# Designing a minibinder for a CinA domain protein

A proline, rigid and nonpolar, sits between a glutamate and an isoleucine in the target, a CinA C-terminal domain-containing protein from Bacteroidota. The binder is a 69-residue protein with three helices.

Target sequence: MKNYEHIGYCRNDWEKIAAIMIKRKETIAVAESVTAGLLQFCLSLTTNASKFFQGGITAFNLGQKARHLLVEPIQAETDNCVSEFTAAAMALEVCRMFSSQWGIGVTGYASPVPESRNAIFCYYAIVKNQCLIKKGKISFGKKIKDLLPQQYYTEAICTQLLRILHK

Starting binder: MSKAAKKAYKLLKKYYKKYSNDKELEKYLKKAKKLIKKYYKDYPDDDYIIAYLFYVKRRLRRVRARRRR

Structure prediction before any mutation:
């Protein structure tokens, strides 16, 4: 069975996000790295997704982030593109790419690697109308059972976006 | 990082900090673009060369747009 089919909390929250954005006539686009299209997939599953989900991009290395998302490579190279600054740059450019009011950028690690000293985490940013609304770090550890890091990040970002929309 | 990528990095880092007006910045970006395009012909798969080429192209486009205003 697929994990997201049995996790009603996250799916229900994505439907709430969709309903709110459709009612407000607002749109969203997402720029992913570590989540590898999972944010885009979750958004695509919502009722009437085409009314608010403009699209997204997965850019999986420095060259593609610089090429498609205008990530500044001198700064980004210093931390393997894993920073709040890079996430924010991705979120801002994806809004321009897809002509959306809202943008999400996410960059991080899904497996232990030397570059992160074997830590598994991501940074995300949420923008609206070219203004940074929220940024943060999501850490993944052994106490998190039955989820891949990509799933955990996607659910945490969903929670944060829904909280922002309810304010 | 390759020798070519390191040279491109140093060029971008050094000259960017020295040029504050758009006319001088454009001249610098043109020079950087020319050098990095030569390396791109020889190393089209190098992630750093790809990143620096598109970065300098984008910045050059933005500087030229500002100068036309």
């Amino acid at each position: 069975m697929k994990n997201y089919e049995h996790i009603g909390y996250c799916r229900n929250d994505w439907e709430k996000i969709a309903a709110i954005m459709i009612k407000r006539k607002e749109t969203i686009a997402v720029a992913e790295s570590v989540t590898a299209g999972l944010l885009q997939f979750c958004l695509s599953l919502t009722t009437n997704a085409s009314k608010f989900f403009q699209g997204g991009i997965t850019a999986f290395n420095l060259g593609q982030k610089a090429r498609h998302l205008l990530v500044e490579p001198i700064q980004a190279e210093t931390d393997n593109c894993v920073s709040e600054f890079t996430a924010a740059a991705m979120a801002l450019e994806v809004c321009r790419m897809f002509s959306s009011q809202w943008g999400i950028g996410v960059t991080g690690y899904a497996s232990p690697v030397p570059e992160s000293r074997n830590a598994i985490f991501c940074y995300y940013a949420i923008v609206k109308n070219q203004c940074l609304i929220k940024k943060g770090k999501i850490s993944f550890g052994k106490k998190i059972k039955d989820l891949l890091p990509q799933q955990y990040y996607t659910e945490a970002i969903c929670t944060q976006l829904l909280r922002i929309l309810h304010k | 990082m390759s020798k070519a990528a390191k040279k491109a990095y140093k060029l971008l880092k050094k000259y960017y900090k020295k040029y504050s007006n758009d006319k001088e910045l454009e001249k610098y970006l043109k020079k950087a673009k020319k050098l990095i395009k030569k390396y791109y012909k020889d190393y089209p798969d190098d992630d750093y060369i790809i990143a620096y080429l598109f970065y300098v192209k984008r910045r050059l486009r933005r500087v030229r747009a500002r100068r036309r205003r």

All structures and binding effects here come from computation rather than experiment. Each step changes binder residues in the parent, the best design so far, and is compared with it. The starting binder has no reliably modelled position on the target.

## The third helix and its surroundings

Step 1. What happens on changing Ile50 to Met and Arg62 to Met?

Prediction: The pair is expected to reduce affinity. Both changes put flexible, nonpolar side chains on helix 3, but the binder's placement remains uncertain, so contacts cannot explain the loss.

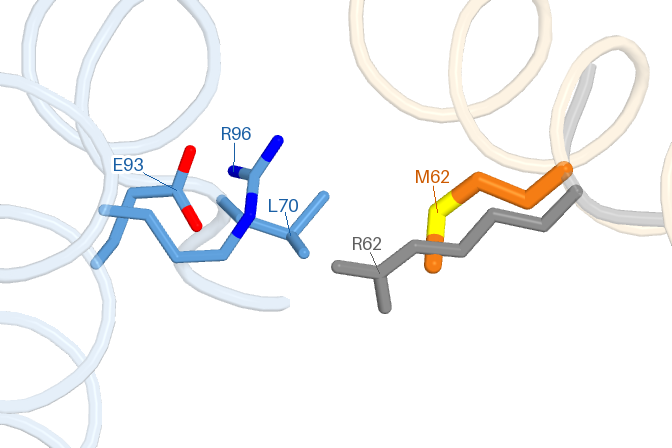
Arg62 to Met, with the old side chain gray, the new one orange, and target Leu70, Glu93 and Arg96 blue. The close-ups each come from a single predicted structure, whose polar contacts are dashed; the discussion ignores those that don't recur across predictions.

Step 2. How do Asp47 to Leu and Ala51 to Ile fare?

Prediction: Reduced affinity is expected. Helix 3 loses a negative charge and gains nonpolar bulk without finding a definite place on the target.

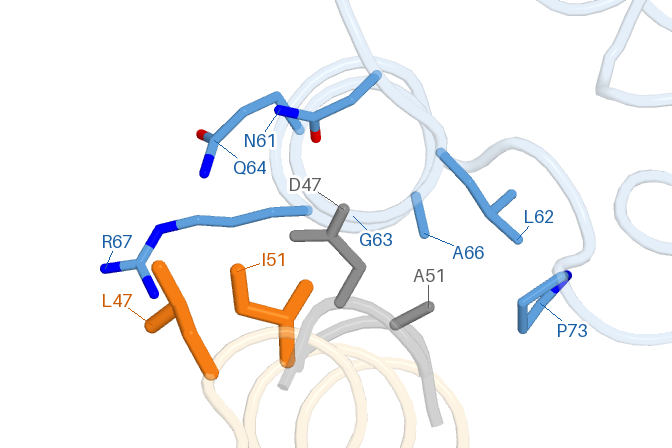
Asp47 to Leu and Ala51 to Ile, with target residues including Leu62, Gly63, Ala66 and Arg67.

Step 3. What about Ala32 to Leu, Asp47 to Lys and Tyr52 to Leu?

Prediction: Together they are expected to reduce affinity. They enlarge a side chain on helix 2, and reverse a charge and remove a ring on helix 3. There are no dependable contacts to show which matters.

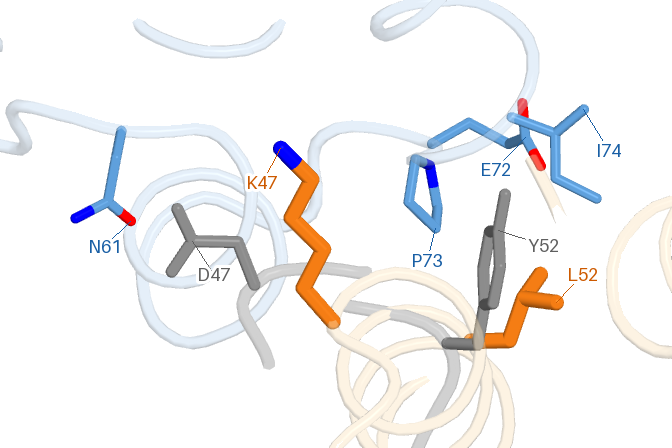
Asp47 to Lys and Tyr52 to Leu, with target Asn61, Glu72, Pro73 and Ile74.

Step 4. What follows from Leu12 to Met, Ile50 to Glu and Ala51 to Phe?

Prediction: Affinity is expected to fall. With a more flexible side chain on helix 1, and an acid and a ring added to helix 3, the interface is still unresolved.

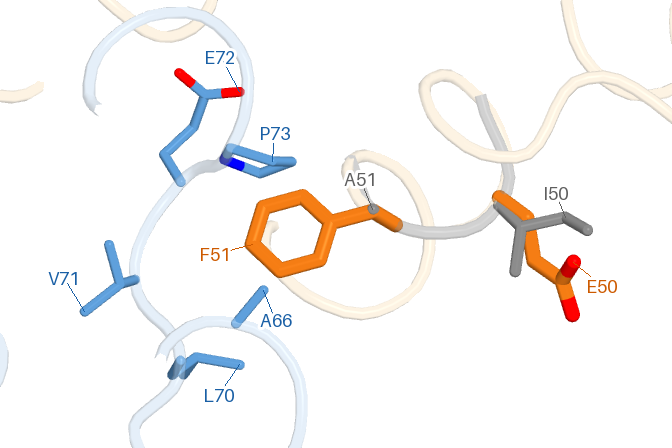
Ile50 to Glu and Ala51 to Phe, with the old binder overlaid on the new pose beside target Ala66 and Leu70 through Pro73.

Step 5. How does the binder respond to Tyr48 to Thr, Tyr55 to Arg and Arg62 to Gln?

Prediction: These changes are expected to reduce affinity. Helix 3 gives up two aromatic rings for more polar groups, and no clear binding arrangement emerges.

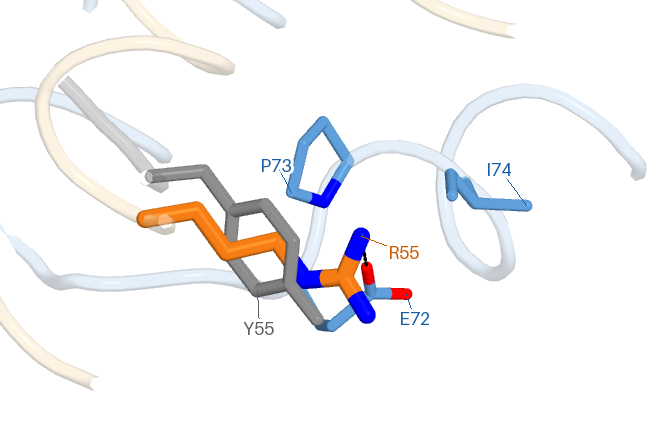
Tyr55 to Arg, with target Glu72, Pro73 and Ile74.

Step 6. What is the effect of Ala51 to Trp with Arg62 to Phe?

Prediction: The expected effect is reduced affinity. Large rings offer nonpolar surface to bury, but these two leave the binder's position in doubt.

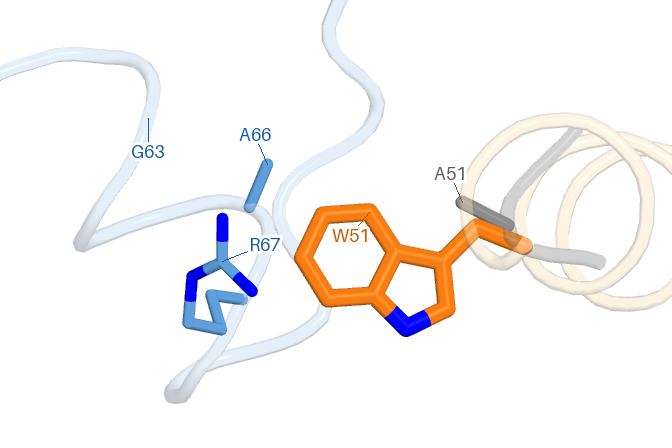
Ala51 to Trp, with the old binder overlaid on the new pose beside target Gly63, Ala66 and Arg67.

Step 7. What comes of Ala32 to Leu, Asp42 to Asn and the binder's Arg67 to Gln?

Prediction: Affinity is expected to stay about the same. Two opposite charges disappear and helix 2 gains bulk, still without a defined interface. The changes are not kept.

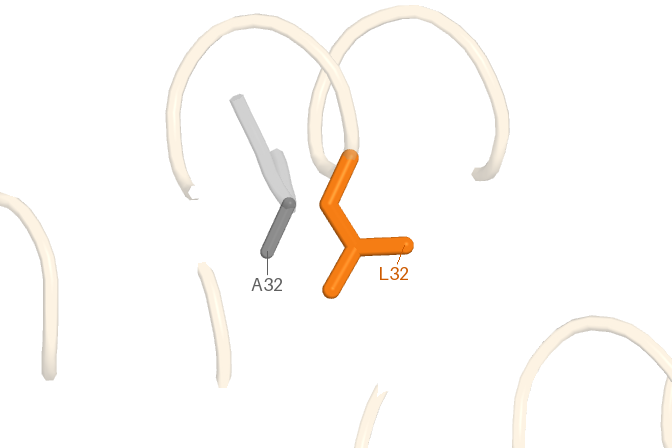
Ala32 to Leu, with no target residue close enough to draw.

Step 8. How do Met1 to Phe and Ile50 to Trp fare?

Prediction: They are expected to reduce affinity. Rings at the chain's start and on helix 3 yield no trustworthy contacts to interpret. The starting binder remains the parent.

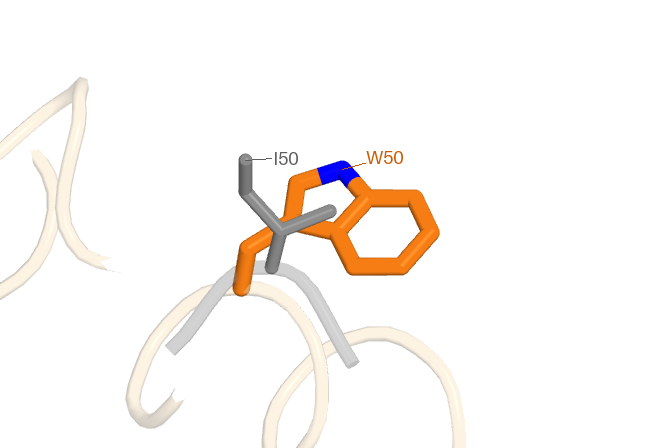
Ile50 to Trp, with the old binder overlaid on the new pose and no target residue near enough to show.

Step 9. What about Ala51 to Gly, Tyr52 to Phe and Arg62 to Ile?

Prediction: This combination is expected to enhance affinity greatly, and it becomes the parent. Helix 3 now has a defined position. Its Gly51 lightly brushes target Gly63, Ala66 and Arg67, its Phe52 rests against target Leu62 and Pro73, and its Ile62 just reaches target Leu70.

Glycine may let the helices approach closely, while phenylalanine, lacking tyrosine's hydroxyl, may better suit a nonpolar patch. This step alone cannot divide the credit among the three changes.

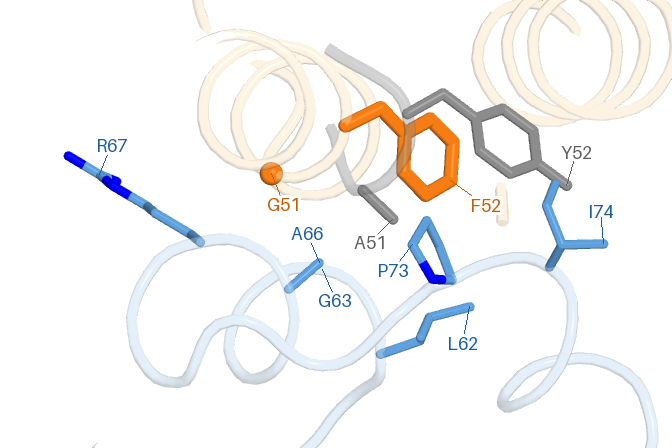
Ala51 to Gly and Tyr52 to Phe, with target Leu62, Gly63, Ala66, Arg67, Pro73 and Ile74.

## The Pro73 patch and the first helix

Step 10. What does Phe52 to Leu do?

Prediction: It is expected to reduce affinity. Leucine keeps the contact with target Pro73 but loses target Leu62. Binder Tyr9 picks up Leu62 while losing its hydrogen bond to the backbone of target Ile74. The ring probably spans this patch better than the smaller side chain.

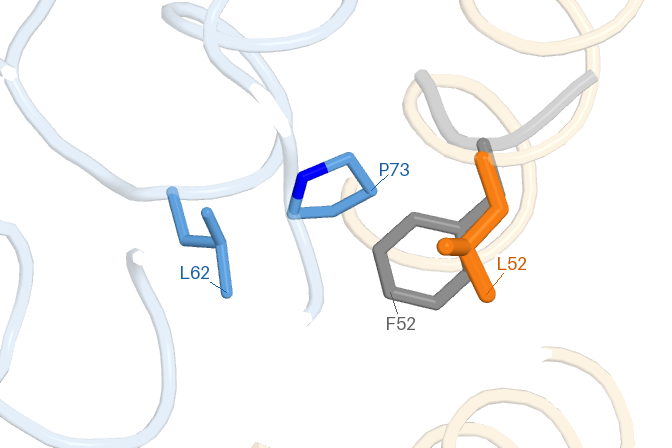
Phe52 to Leu, with target Leu62 and Pro73.

Step 11. What happens with Tyr9 to Glu and Leu12 to Ala?

Prediction: Little change in affinity is expected, and the parent stays. On helix 1, position 9 loses its hydrogen bond and packing with target Ile74, and now holds a negative charge near target Glu77. Leu12 lies against target Pro73 and Ile74, whereas alanine only grazes Ile74.

These apparent losses do not explain the even outcome. Shifts elsewhere may compensate: binder Tyr48 trades target Asn61 for Pro73, and binder Phe52 trades target Leu62 for Ile74.

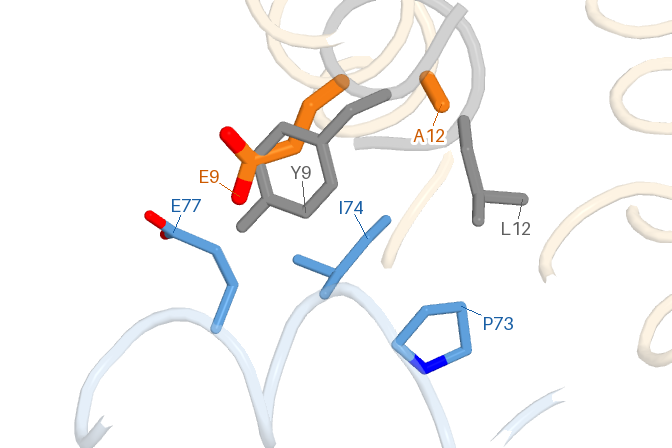
Tyr9 to Glu and Leu12 to Ala, with target Pro73, Ile74 and Glu77.

Step 12. What if Phe52 to Leu comes with Ile62 to Thr?

Prediction: This pairing is expected to reduce affinity. Position 52 again loses target Leu62, and binder Tyr9 shifts as in step 10. Threonine also gives up the faint contact with target Leu70, though the missing ring may be explanation enough.

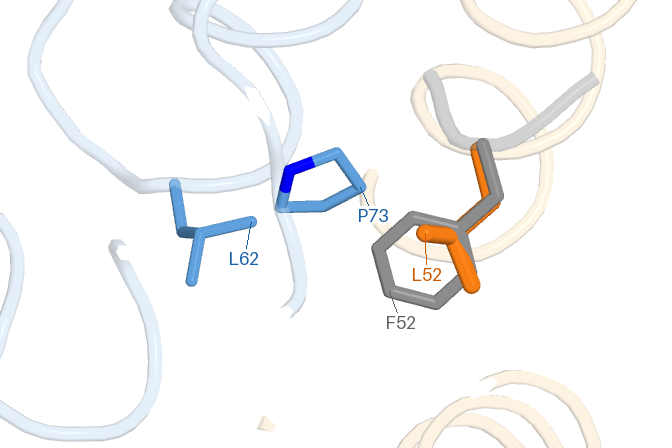
Phe52 to Leu, beside target Leu62 and Pro73.

Step 13. How does Leu11 to Glu fare?

Prediction: The change is expected to enhance affinity and is carried forward. Neither side chain makes lasting contact with the target, so the effect seems indirect. Binder Lys13 gains a salt bridge with target Glu77, and binder Tyr9 moves from target Ile74 to Leu62 and Pro73, losing its hydrogen bond. Binder Leu12 loosens from Ile74. An acid may suit this lysine-rich helix and alter how it sits.

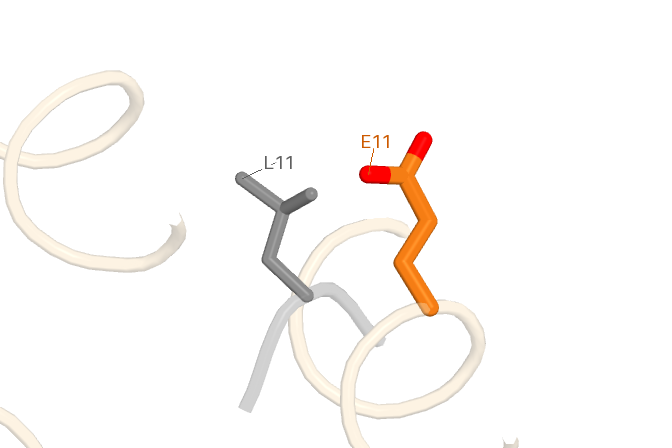
Leu11 to Glu, with no target residue close enough to draw.

## The face around target Ala66 and Arg67

Step 14. What follows from Ile50 to Asp and Phe52 to Trp?

Prediction: A large reduction in affinity is expected. Aspartate replaces isoleucine's packing against target Arg67 with a salt bridge. This parent's Phe52 meets target Pro73 and Ile74, but tryptophan keeps only Pro73. Helix 1 returns to its earlier contacts, losing the bridge to target Glu77.

The new charge pair may not repay the lost packing, or the larger ring may fit poorly. Neither change is tested alone.

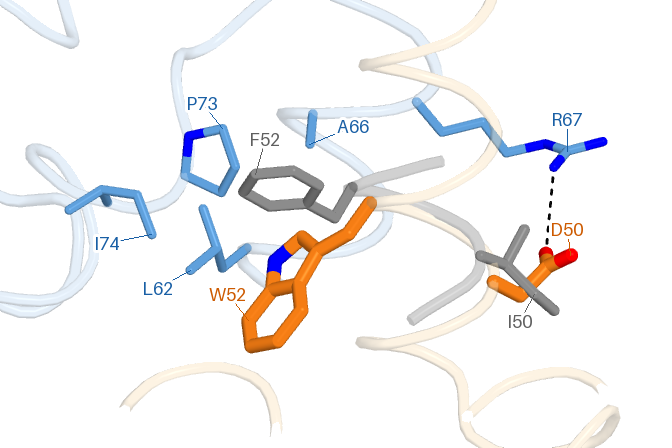
Ile50 to Asp and Phe52 to Trp, with target Leu62, Ala66, Arg67, Pro73 and Ile74.

Step 15. What does Phe54 to Trp do?

Prediction: It is expected to leave affinity essentially unchanged and is not kept. Either ring lies against target Arg67, whose long side chain and flat end suit aromatic partners. The extra area appears to add little.

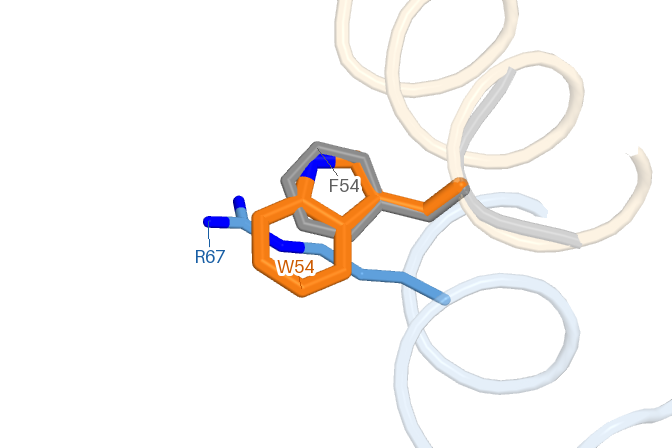
Phe54 to Trp, with target Arg67.

Step 16. What is the effect of Gly51 to Ala?

Prediction: Restoring this methyl group is expected to reduce affinity sharply. Alanine still brushes target Gly63 and Ala66 but exchanges Arg67 for Leu62 and Pro73. Among other shifts, binder Lys13 loses its bridge to target Glu77 and binder Tyr16 leaves target Ile74, although some packing is gained elsewhere.

This change isolates the value of Gly51. The helices probably lie so close that even a methyl disturbs their fit.

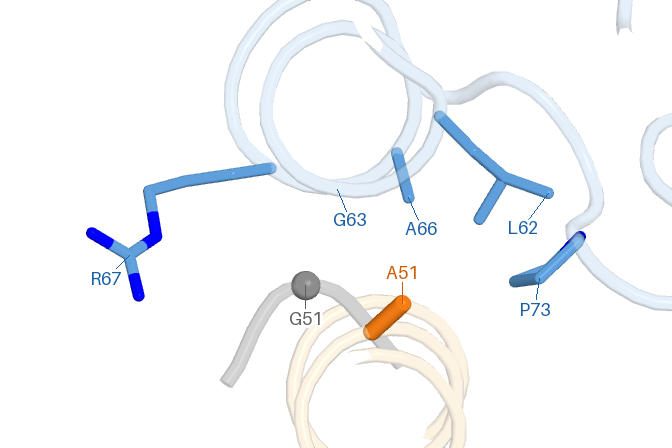
Gly51 to Ala, with target Leu62, Gly63, Ala66, Arg67 and Pro73.

## The target loop and the periphery

Step 17. What about Leu12 to Gln with Tyr55 to Asp?

Prediction: The two are expected to reduce affinity greatly, and the binder no longer has a reliable placement. In the parent, Tyr55 covers target Ala66, Leu70, Val71, Glu72 and Pro73, while Leu12 only skims target Ile74. Replacing that broad ring with a short acid is the likelier cause, though it is not isolated.

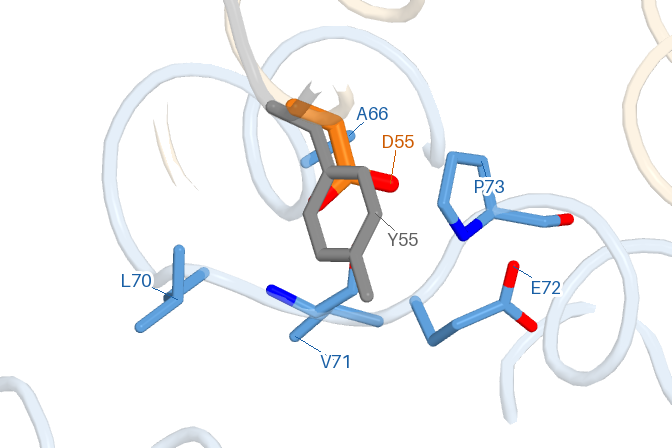
Tyr55 to Asp, with the variant overlaid on the parent's pose beside target Ala66 and Leu70 through Pro73.

Step 18. What comes of Tyr19 to Phe and Arg68 to Ala?

Prediction: Enhanced affinity is expected, and both changes are kept. A binder loop loses a hydroxyl and the end of helix 3 loses a positive charge. Neither position steadily touches the target before or after, so contacts leave the gain unexplained.

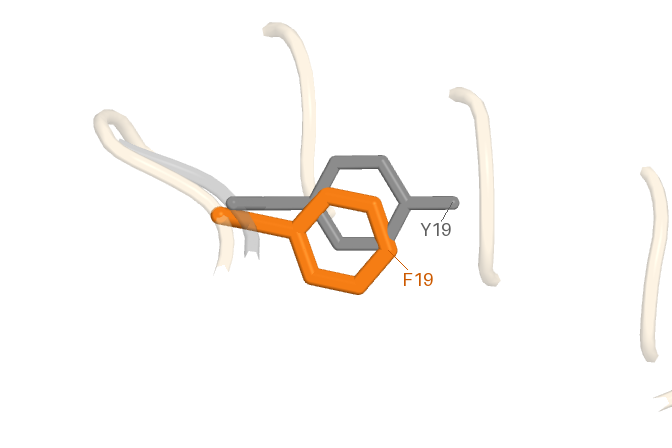
Tyr19 to Phe, with no target residue close enough to draw.

## The interface as a whole

The best design carries Leu11 to Glu, Tyr19 to Phe, Ala51 to Gly, Tyr52 to Phe, Arg62 to Ile and Arg68 to Ala. Its interface is modelled with confidence, and its predicted binding is far better than the starting binder's.

Final binder: MSKAAKKAYKELKKYYKKFSNDKELEKYLKKAKKLIKKYYKDYPDDDYIIGFLFYVKRRLRIVRARRAR

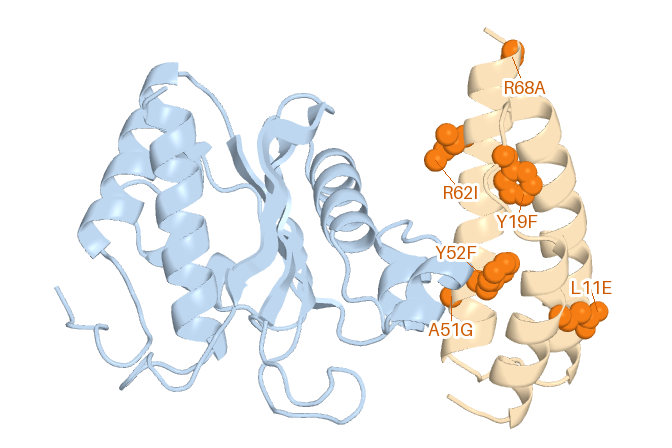
The final complex, with the target pale blue, the binder pale orange and side chains that differ from the start as orange spheres.

The predictions favor a binder helix with glycine at 51, facing target Gly63 and Ala66, amid larger packing side chains. Binder Phe52 meets target Pro73 and Ile74, binder Tyr55 covers the neighboring target loop, and binder Ile50 and an aromatic ring at 54 rest against target Arg67.

Polar contacts border this core in the final model, with binder Lys13 pairing with target Glu77, binder Arg58 with target Glu93, and binder Tyr16 hydrogen bonding to target Glu72, although none of these positions is changed directly. Away from the interface, the predictions favor Glu11 and the combination of Phe19 and Ala68 in the binder.

Binder positions 9 and 12 appear more tolerant than the core. In that core, the predictions advise against even alanine at 51, leucine at 52, aspartate at 50 combined with tryptophan at 52, and probably a short acid in place of the ring at 55.